Antibody recognition of a Proteus mirabilis metallopeptidase C-terminal domain protein

A surface that mixes hydrocarbon, charge and exposed backbone sets a binder a difficult chemical problem. Nonpolar groups must be covered, while any polar group that gives up water needs a new partner. Here an antibody Fv faces such a site on an M10 family metallopeptidase C-terminal domain-containing protein from Proteus mirabilis. Every structure and outcome described is computed, and none has been measured.

The target, possibly a single domain of that protein, is: AGEGDDEIYLGTGTHHVTGGQGNDTFKFFCYDGIESNSSIYDFEKKSDKLIILNRDYKEIDVLKLKPVDKLSGNKNEISLNHDNQANKTIIEISTSHNNNKSHIHIETVGIFNYDDLFAV

The starting antibody is: VH: EVQLLESGGGLVRPGGSLRLSCAASEFDFKKYAYVWVRQAPGKGLEWVSAIIRSDADTYYADSVKSRFTISRDNSKNTLYLQMNSLRAEDTAVYYCARTHIWHRSRFDLWGRGTLVTVSS VL: QSVLTQPPSVSAAPGQKVAVSCSGSSSLIGENYVSWYQQLPGTAPKLLIYDDNKRPSGIPDRFSGSKSGTSATLGITGLQTGDEADYYCGTLDRDTLTWVFGGGTRLTVL

The two are predicted to dock like this:
């Protein structure tokens, strides 16, 4: 089939992303010095997923991240908030212990929970 | 009624095996993570094992690692604990408990427990 | 080794207030959510407090939780004889992905 399962790698910077049809994987680098702000317009529940990578292209175990309402600067936090009026899900990730800002900001169009986004 | 119910406990000699089951009712079993917690007679609670999303997502206390295997069957709404090479110090009431994939320090539903006695 | 330490027992009269402490390292208690469980005699544990200070539905507000960098505290006011139980703190150590309970505190209402 022509529509493939895409792997999309996202590093530092601002990104506007569509994965298209198929089972797409959005891979975000998260190590010291990464600052990213990504908008995903077509995330598909049960088809697509988010993955967090370290410097060596290895998956970071997102289950080690502490789920918080708002990032505090403590090590290895994740927040997930809904903007129901804008129909958006906002995910924030910090992977640094020392307030050194390895910070990933992800917005998806649609209202998703953790299981929708980090499903494997 | 929303509940977890353990079964499979009993008397076994050292070196023996038992398989515990934990049946869930009246909630969506597959959306949660699960733990086994044990309590030796007259003692406190001891975490034994956890399963987060699948049989590939398992964790064990050092005291049981390599001897115990946690698993889940979402089609049967059932959690299992296979206990091999049992020792006298494994004697305890074994509870299954429900936790949350992303907020895993809260065990918000407990079974009534099943007694395992390891004695010669 | 991750350890949570609780006093073995506490006591107070009906109607009074008691605090149950749970001590650990700042990397364990300070950095991870603490939960509290009640175990009435002969029964399974029940969740009283999660995420340091939140109550599940059905838990009366006379039960409260608080936390500092090395200590968590369960507060119980308006003590009733039905509060006689063992109380456990617990947490997930996110660095090791292991769950830890305190040794338990027996509350006697005299």
């Amino acid at each position: 089939a022509g529509e493939g399962d895409d792997e999309i790698y996202l590093g530092t910077g601002t990104h506007h992303v569509t994965g298209g049809q198929g089972n797409d994987t959005f891979k975000f680098f998260c190590y010291d010095g990464i600052e990213s702000n990504s908008s995903i317009y077509d995330f598909e529940k049960k088809s697509d997923k988010l993955i967090i990578l370290n410097r060596d292209y290895k998956e970071i175990d997102v289950l080690k991240l502490k789920p918080v309402d708002k990032l505090s600067g403590n090590k290895n936090e994740i927040s997930l908030n809904h903007d129901n009026q804008a129909n958006k899900t906002i995910i924030e990730i910090s992977t640094s212990h020392n307030n050194n800002k390895s910070h990933i900001h992800i917005e998806t169009v649609g209202i998703f929970n953790y299981d929708d986004l980090f499903a494997v | 009624e929303v509940q977890l119910l353990e079964s499979g406990g009993g008397l076994v000699r050292p070196g023996g095996s038992l398989r515990l089951s934990c049946a869930a009712s009246e909630f969506d079993f597959k959306k949660y993570a699960y733990v086994w917690v044990r309590q030796a007679p007259g003692k406190g609670l001891e975490w034994v094992s956890a399963i987060i999303r699948s049989d590939a997502d398992t964790y064990y206390a050092d005291s049981v690692k390599s001897r115990f295997t946690i698993s889940r069957d979402n089609s049967k709404n059932t959690l299992y604990l296979q206990m091999n090479s049992l020792r006298a110090e494994d004697t305890a009431v074994y509870y299954c408990a429900r936790t949350h994939i992303w907020h895993r320090s809260r065990f918000d539903l407990w079974g009534r427990g099943t007694l395992v006695t390891v004695s010669s | 080794q991750s350890v949570l330490t609780q006093p073995p027992s506490v006591s107070a009269a009906p109607g009074q207030k008691v605090a149950v402490s749970c001590s650990g390292s700042s990397s364990l208690i300070g950095e991870n959510y603490v939960s509290w469980y009640q175990q009435l005699p002969g029964t399974a544990p029940k969740l009283l407090i999660y995420d340091d200070n939140k109550r599940p539905s059905g838990i009366p507000d006379r039960f409260s939780g608080s936390k500092s960098g090395t200590s968590a505290t369960l507060g119980i006011t308006g003590l009733q004889t039905g509060d006689e139980a063992d109380y456990y703190c617990g947490t997930l150590d996110r660095d090791t992905l292991t769950w830890v309970f305190g040794g338990g505190t027996r509350l006697t209402v005299l």

Numbering is sequential along each chain. The prefixes H: and L: mark the antibody's heavy and light chains, and unprefixed residues belong to the target. The site comprises a stretch of helix and loop from E59 to V68, the nearby K75, N76 and I78, and a terminal segment from Y114 to V120. Each candidate is made from the running best, initially the starting antibody, and compared with it.

(1) The substitutions are Y to D at position L:33 and L to R at position L:97. Together they are predicted to be severely damaging. In the running best, L:Y33 of CDR-L1 lies against K66 and P67 and hydrogen-bonds to the P67 backbone, while L:L97 of CDR-L3 rests against L63 and K64. The candidate cannot be placed reliably on the target. Putting charges where a ring and an aliphatic group meet hydrocarbon is a plausible cause, though the blame cannot be divided.

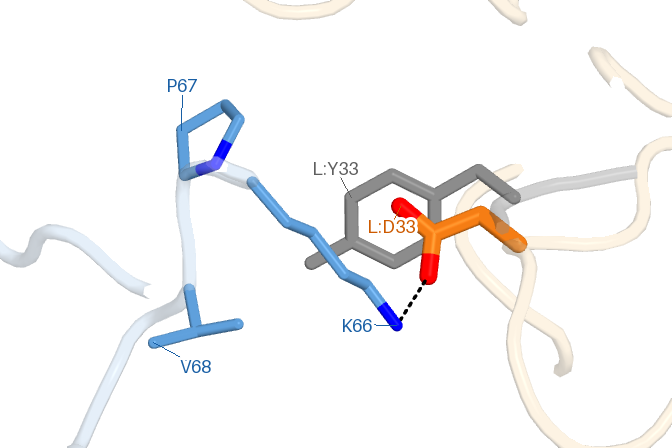
Y to D at L:33 beside K66, P67 and V68, with the old side chain gray, the new one orange and target residues blue. Throughout, dashed lines are the polar contacts of just the one model drawn; the discussion ignores those that don't recur across predictions.

(2) This candidate has I to M at position H:101 and Y to R at position L:33. It comes out far behind in the prediction. H:I101 of CDR-H3 only grazes L63 and D115, so the tyrosine has more to lose. Arginine can donate hydrogen bonds, but it lacks the ring and would bring positive charge toward K66. With no dependable model of the complex, this remains an inference.

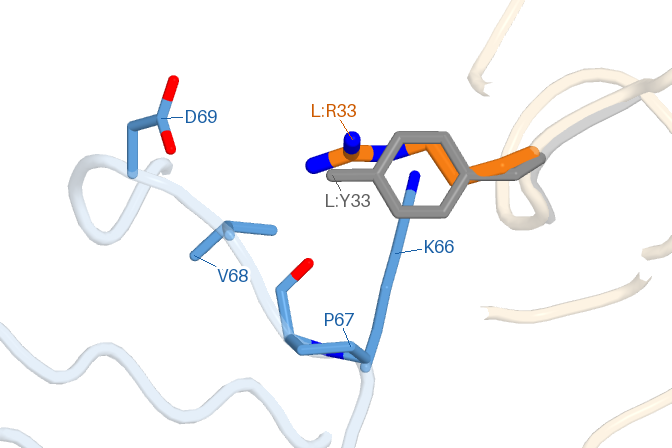
Y to R at L:33, overlaid on the earlier design's pose, near K66, P67, V68 and D69.

(3) I to P at position H:101 is paired with E to D at position L:31, and the pair is predicted to be neutral. Both sit at the margin of the interface. Proline keeps a glancing contact with L63, and the shorter acid still brushes K66 but no longer K75. Elsewhere, L:R94 gains contact with P67 but loses its hydrogen bond to the K64 backbone, and H:R53 loses its bond to the F118 backbone. Neither substitution is carried forward.

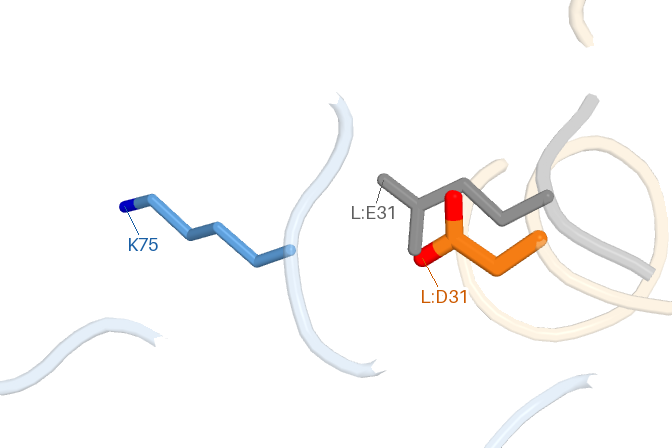
E to D at L:31, shown with K75.

(4) Next come I to T at position H:52 and N to F at position L:32, which are predicted to be very harmful. H:I52 of CDR-H2 lies against L63, and L:N32 just reaches K66. Threonine offers the leucine less hydrocarbon, and phenylalanine may crowd the rim of the site. No trustworthy arrangement emerges to distinguish these possibilities.

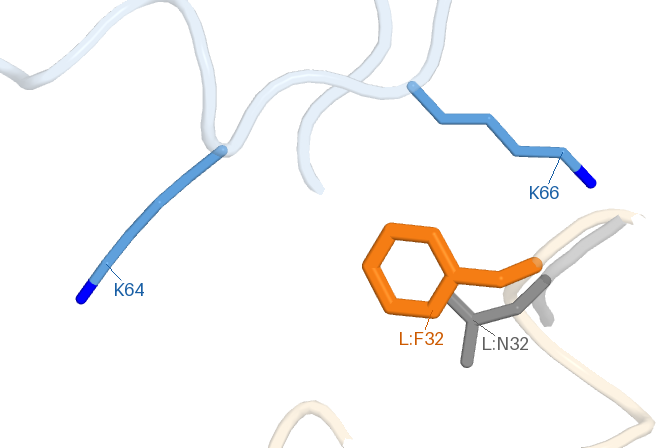
N to F at L:32, overlaid on the earlier design's pose, near K64 and K66.

(5) With Y to S at position L:33 and R to G at position L:94, the candidate comes out behind in the prediction. L:R94 of CDR-L3 lies along K64 and K66 and hydrogen-bonds to the K64 backbone. Arginine can suit a lysine-rich patch in this way because lysine stems are nonpolar and backbone carbonyls accept hydrogen bonds. Removing both it and the tyrosine ring probably leaves this loop poorly held, and the complex is again uncertain.

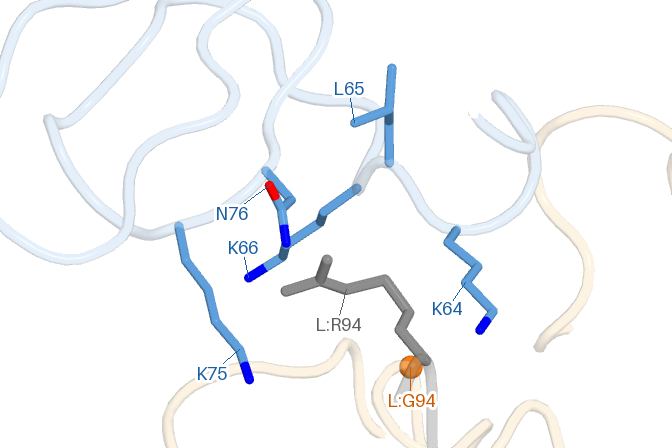
R to G at L:94, overlaid on the earlier design's pose, with K64, L65, K66, K75 and N76.

(6) The combination of R to Y at position H:53 and D to A at position L:95 is predicted to be deleterious. The tyrosine settles against D115 and A119, replacing the arginine's hydrogen bond to the F118 backbone. L:A95 bonds to K64 through its own backbone, where the aspartate made only slight contact. Meanwhile H:W102 loses its hydrogen bond to D115, so the new contacts may not repay the polar interactions surrendered around the terminal segment.

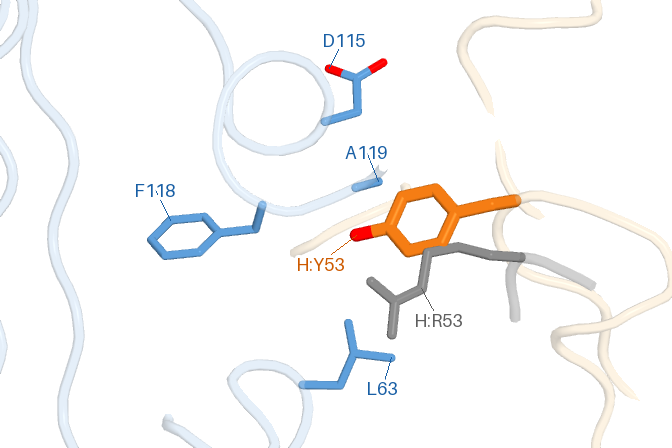
R to Y at H:53 among L63, D115, F118 and A119.

(7) Here the substitutions are E to D at position L:31 and L to I at position L:97. The prediction finds them highly advantageous. Local contacts change little: L:D31 brushes K66, and isoleucine meets L63 and K64 as leucine does. Farther away, H:Y59 gains a hydrogen bond to D61, H:R104 gains one to the V62 backbone, and H:W102 reaches I78, while H:H103 leaves P67. Isoleucine branches closer to the backbone than leucine and may let the whole Fv seat differently. The neutral showing of L:D31 in candidate 3 points toward the isoleucine without isolating it. This becomes the running best, with both substitutions retained.

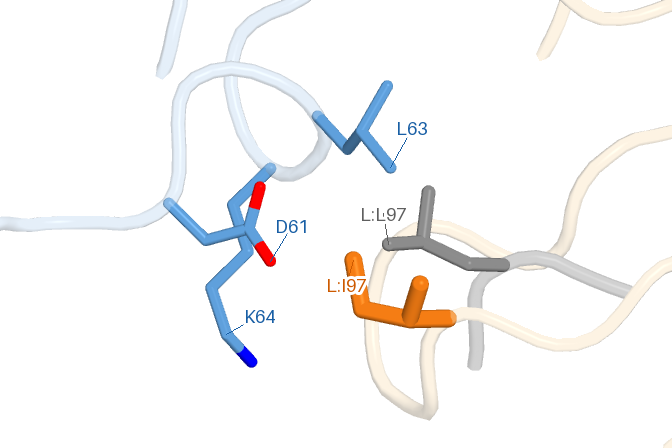
L to I at L:97 beside D61, L63 and K64.

(8) L to A at position L:92 accompanies I to L at position L:97, and the result is predicted to be strongly deleterious. Alanine gives up a light contact with L63, and the restored leucine only skims D61. The antibody shifts on the target. H:W102 picks up L63 and V120, but H:I52 and H:Y59 leave L63, and the H:Y59 bond to D61 breaks. Small changes in aliphatic shape near L63 thus appear to reach across to the heavy chain.

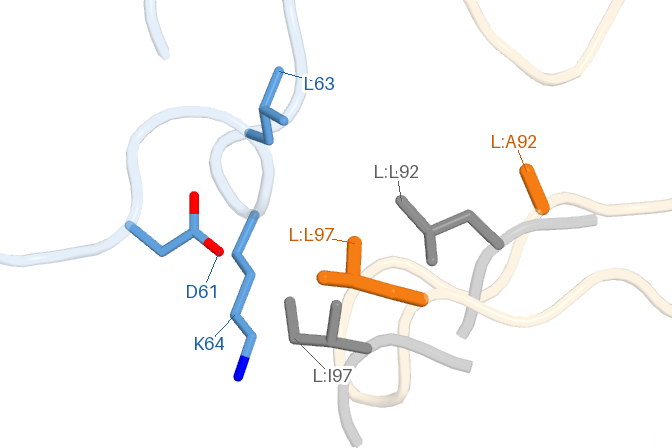
I to L at L:97 and L to A at L:92, with D61, L63 and K64.

(9) A candidate bearing R to G at position H:104 and R to H at position L:94 falls far behind in the prediction. In the running best, H:R104 of CDR-H3 hydrogen-bonds to the backbone of V62, L63 and L65 and lies against L63 and P67. Glycine makes no lasting contact. Histidine stays beside K66 and bonds to the L63 backbone, but the L:R94 bonds to K64 and N76 are gone. The reach and multiple donors of arginine seem hard to replace here.

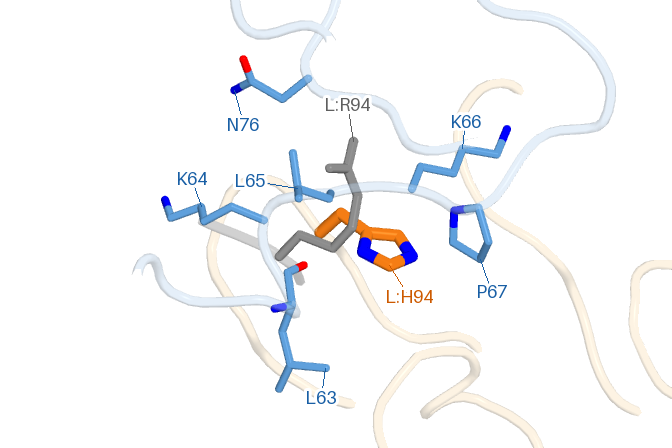
R to H at L:94 with L63, K64, L65, K66, P67 and N76.

(10) K to N at position H:31 and L to K at position L:92 are predicted to be highly damaging. H:K31 of CDR-H1 has no persistent target contact, whereas L:L92 sits at the edge of L63. A charge beside that leucine could be costly to desolvate or could disturb CDR-L3. The complex is too uncertain to confirm either idea.

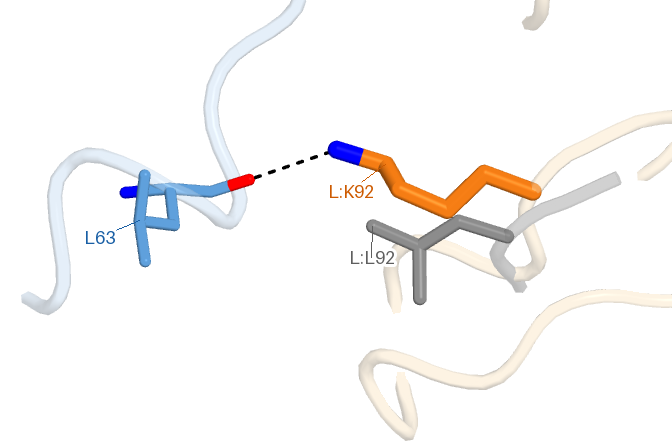
L to K at L:92 near L63.

(11) The pair S to N at position H:54 and I to L at position L:97 is predicted to be very harmful. Asparagine adds a faint contact with V120, and leucine keeps K64 but loses L63. As in candidate 8, H:I52 and H:Y59 leave L63 and the bond to D61 disappears. The same losses alongside a different second substitution strengthen the inference that isoleucine at L:97 supports the heavy chain's fit.

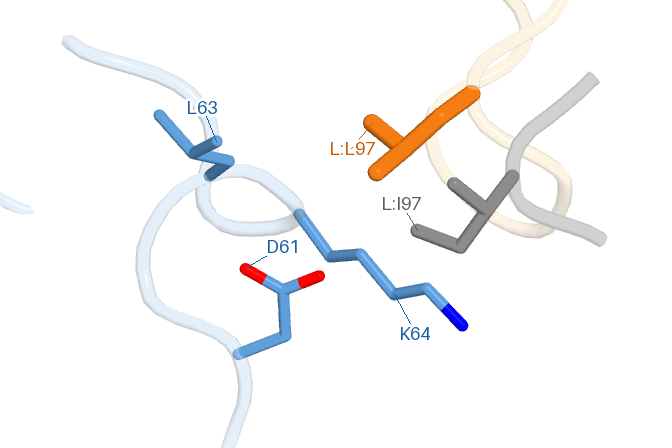
I to L at L:97 beside D61, L63 and K64.

(12) This candidate carries D to R at position H:57 and N to D at position L:32. It comes out ahead in the prediction. Neither original residue holds a steady contact in the running best. H:R57 now forms a salt bridge with E59, and L:D32 lightly meets K66, so each new charge faces its opposite. H:R53 also pairs with D115, H:I52 meets V120 and H:Y59 lies against D61, although H:R104 loses its bond to V62. Better charge matching is the likely explanation, with the individual shares unknown. Both substitutions pass into the new running best.

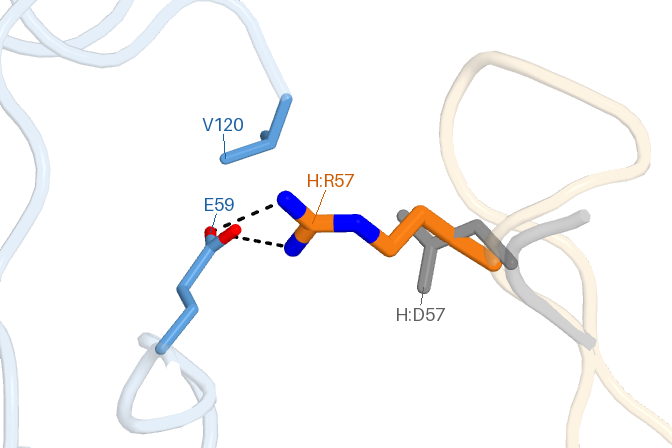
D to R at H:57, shown with E59 and V120.

(13) I to P at position H:101 and W to I at position H:102 are together predicted to be damaging. H:W102 nestles among V62, P67, I78, Y114 and F118 and hydrogen-bonds to D115. Isoleucine has neither the indole's breadth nor its donor, and only grazes L63. Proline loses the contact that H:I101 now makes with V120. The antibody shifts, and H:R104 releases the L63 and L65 backbone. Since proline is tolerated in candidate 3, albeit on an earlier background, suspicion falls mainly on losing the tryptophan.

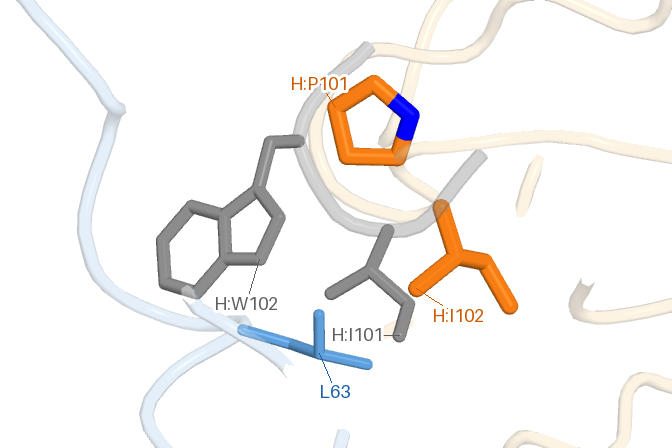
W to I at H:102 and I to P at H:101 near L63, with the old binder overlaid on the new pose.

(14) The substitutions R to G at position H:104 and D to N at position L:32 put the candidate behind in the prediction. Glycine again forfeits the arginine's contacts, here with L63, L65 and P67. Asparagine brushes K66 as aspartate does, but without the complementary charge. L:D31 and L:R94 also lose their bonds to K66 and K64, respectively. A new salt bridge from H:R57 to D61 apparently does not make up for the looser hold on this stretch.

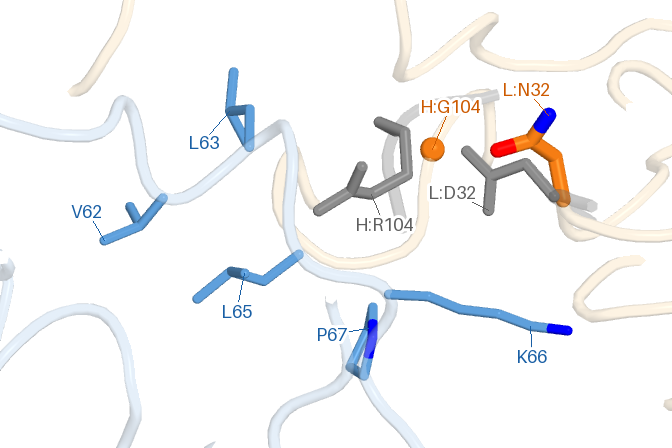
R to G at H:104 and D to N at L:32, with V62, L63, L65, K66 and P67.

(15) R to N at position H:53 is combined with R to W at position L:94, and the change is predicted to be harmful. The short, neutral asparagine loses the salt bridge to D115 and only skims L63 and V120. Tryptophan covers K64, K66 and P67 but does not reproduce the backbone bonds to K64 and N76. L:Y33 also loses its packing against P67, suggesting that the added bulk competes with an existing contact.

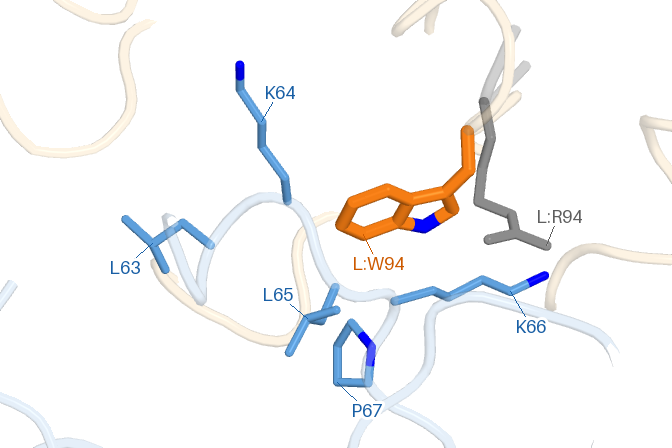
R to W at L:94 with L63, K64, L65, K66 and P67, the old binder overlaid on the new pose.

(16) R to I at position H:104 and Y to K at position L:33 are predicted to be severely deleterious. Neither new side chain keeps a stable target contact, so P67 loses both the arginine and the ring. L:R94 moves its hydrogen bonds from K64 and N76 to the L63 and L65 backbone vacated by H:R104. That exchange suggests these backbone groups need a donor, which isoleucine's side chain cannot supply.

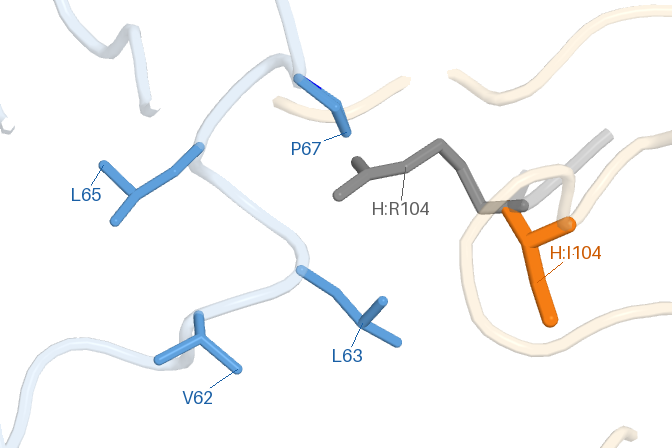
R to I at H:104 with V62, L63, L65 and P67.

The best design overall is candidate 12, which carries H:R57, L:D31, L:D32 and L:I97. It comes out far ahead of the start in the prediction, and its interface is modelled with confidence.

Its sequence is: VH: EVQLLESGGGLVRPGGSLRLSCAASEFDFKKYAYVWVRQAPGKGLEWVSAIIRSDARTYYADSVKSRFTISRDNSKNTLYLQMNSLRAEDTAVYYCARTHIWHRSRFDLWGRGTLVTVSS VL: QSVLTQPPSVSAAPGQKVAVSCSGSSSLIGDDYVSWYQQLPGTAPKLLIYDDNKRPSGIPDRFSGSKSGTSATLGITGLQTGDEADYYCGTLDRDTITWVFGGGTRLTVL

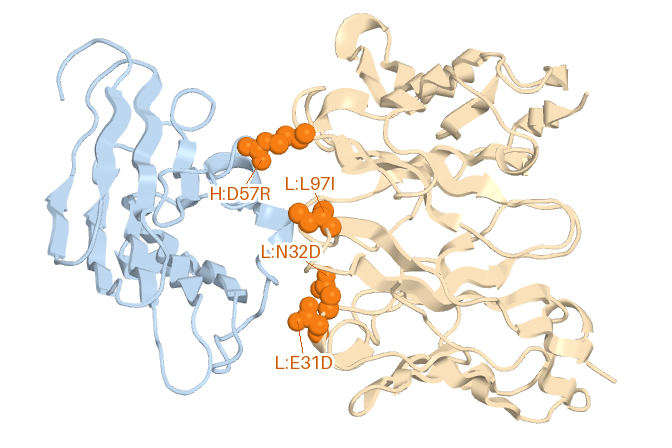
The whole final complex, with the target pale blue, the binder pale orange and side chains that differ from the start as orange spheres.

For this target, the predictions favor a broad aromatic with a donor at H:102, meeting the nonpolar patch around Y114 and F118 and bonding to D115. They favor arginines at H:104 and L:94 to engage the backbone from L63 to L65 and at N76, and tyrosine at L:33 against K66 and P67. Near L63, shape appears to matter as much as hydrophobicity, with isoleucine preferred at L:97 and H:Y59 bridging L63 and D61. At the rim, the favored pattern is arginine at H:53 and H:57 facing D115 and E59, and aspartates at L:31 and L:32 near K66.

The predictions discourage charged or small replacements for L:Y33, charges at L:92 or L:97, and trading the arginines' hydrogen bonds for bulk alone. Because every candidate changes two residues, these preferences are inferred from combinations, and are best supported where the same loss recurs with different partners.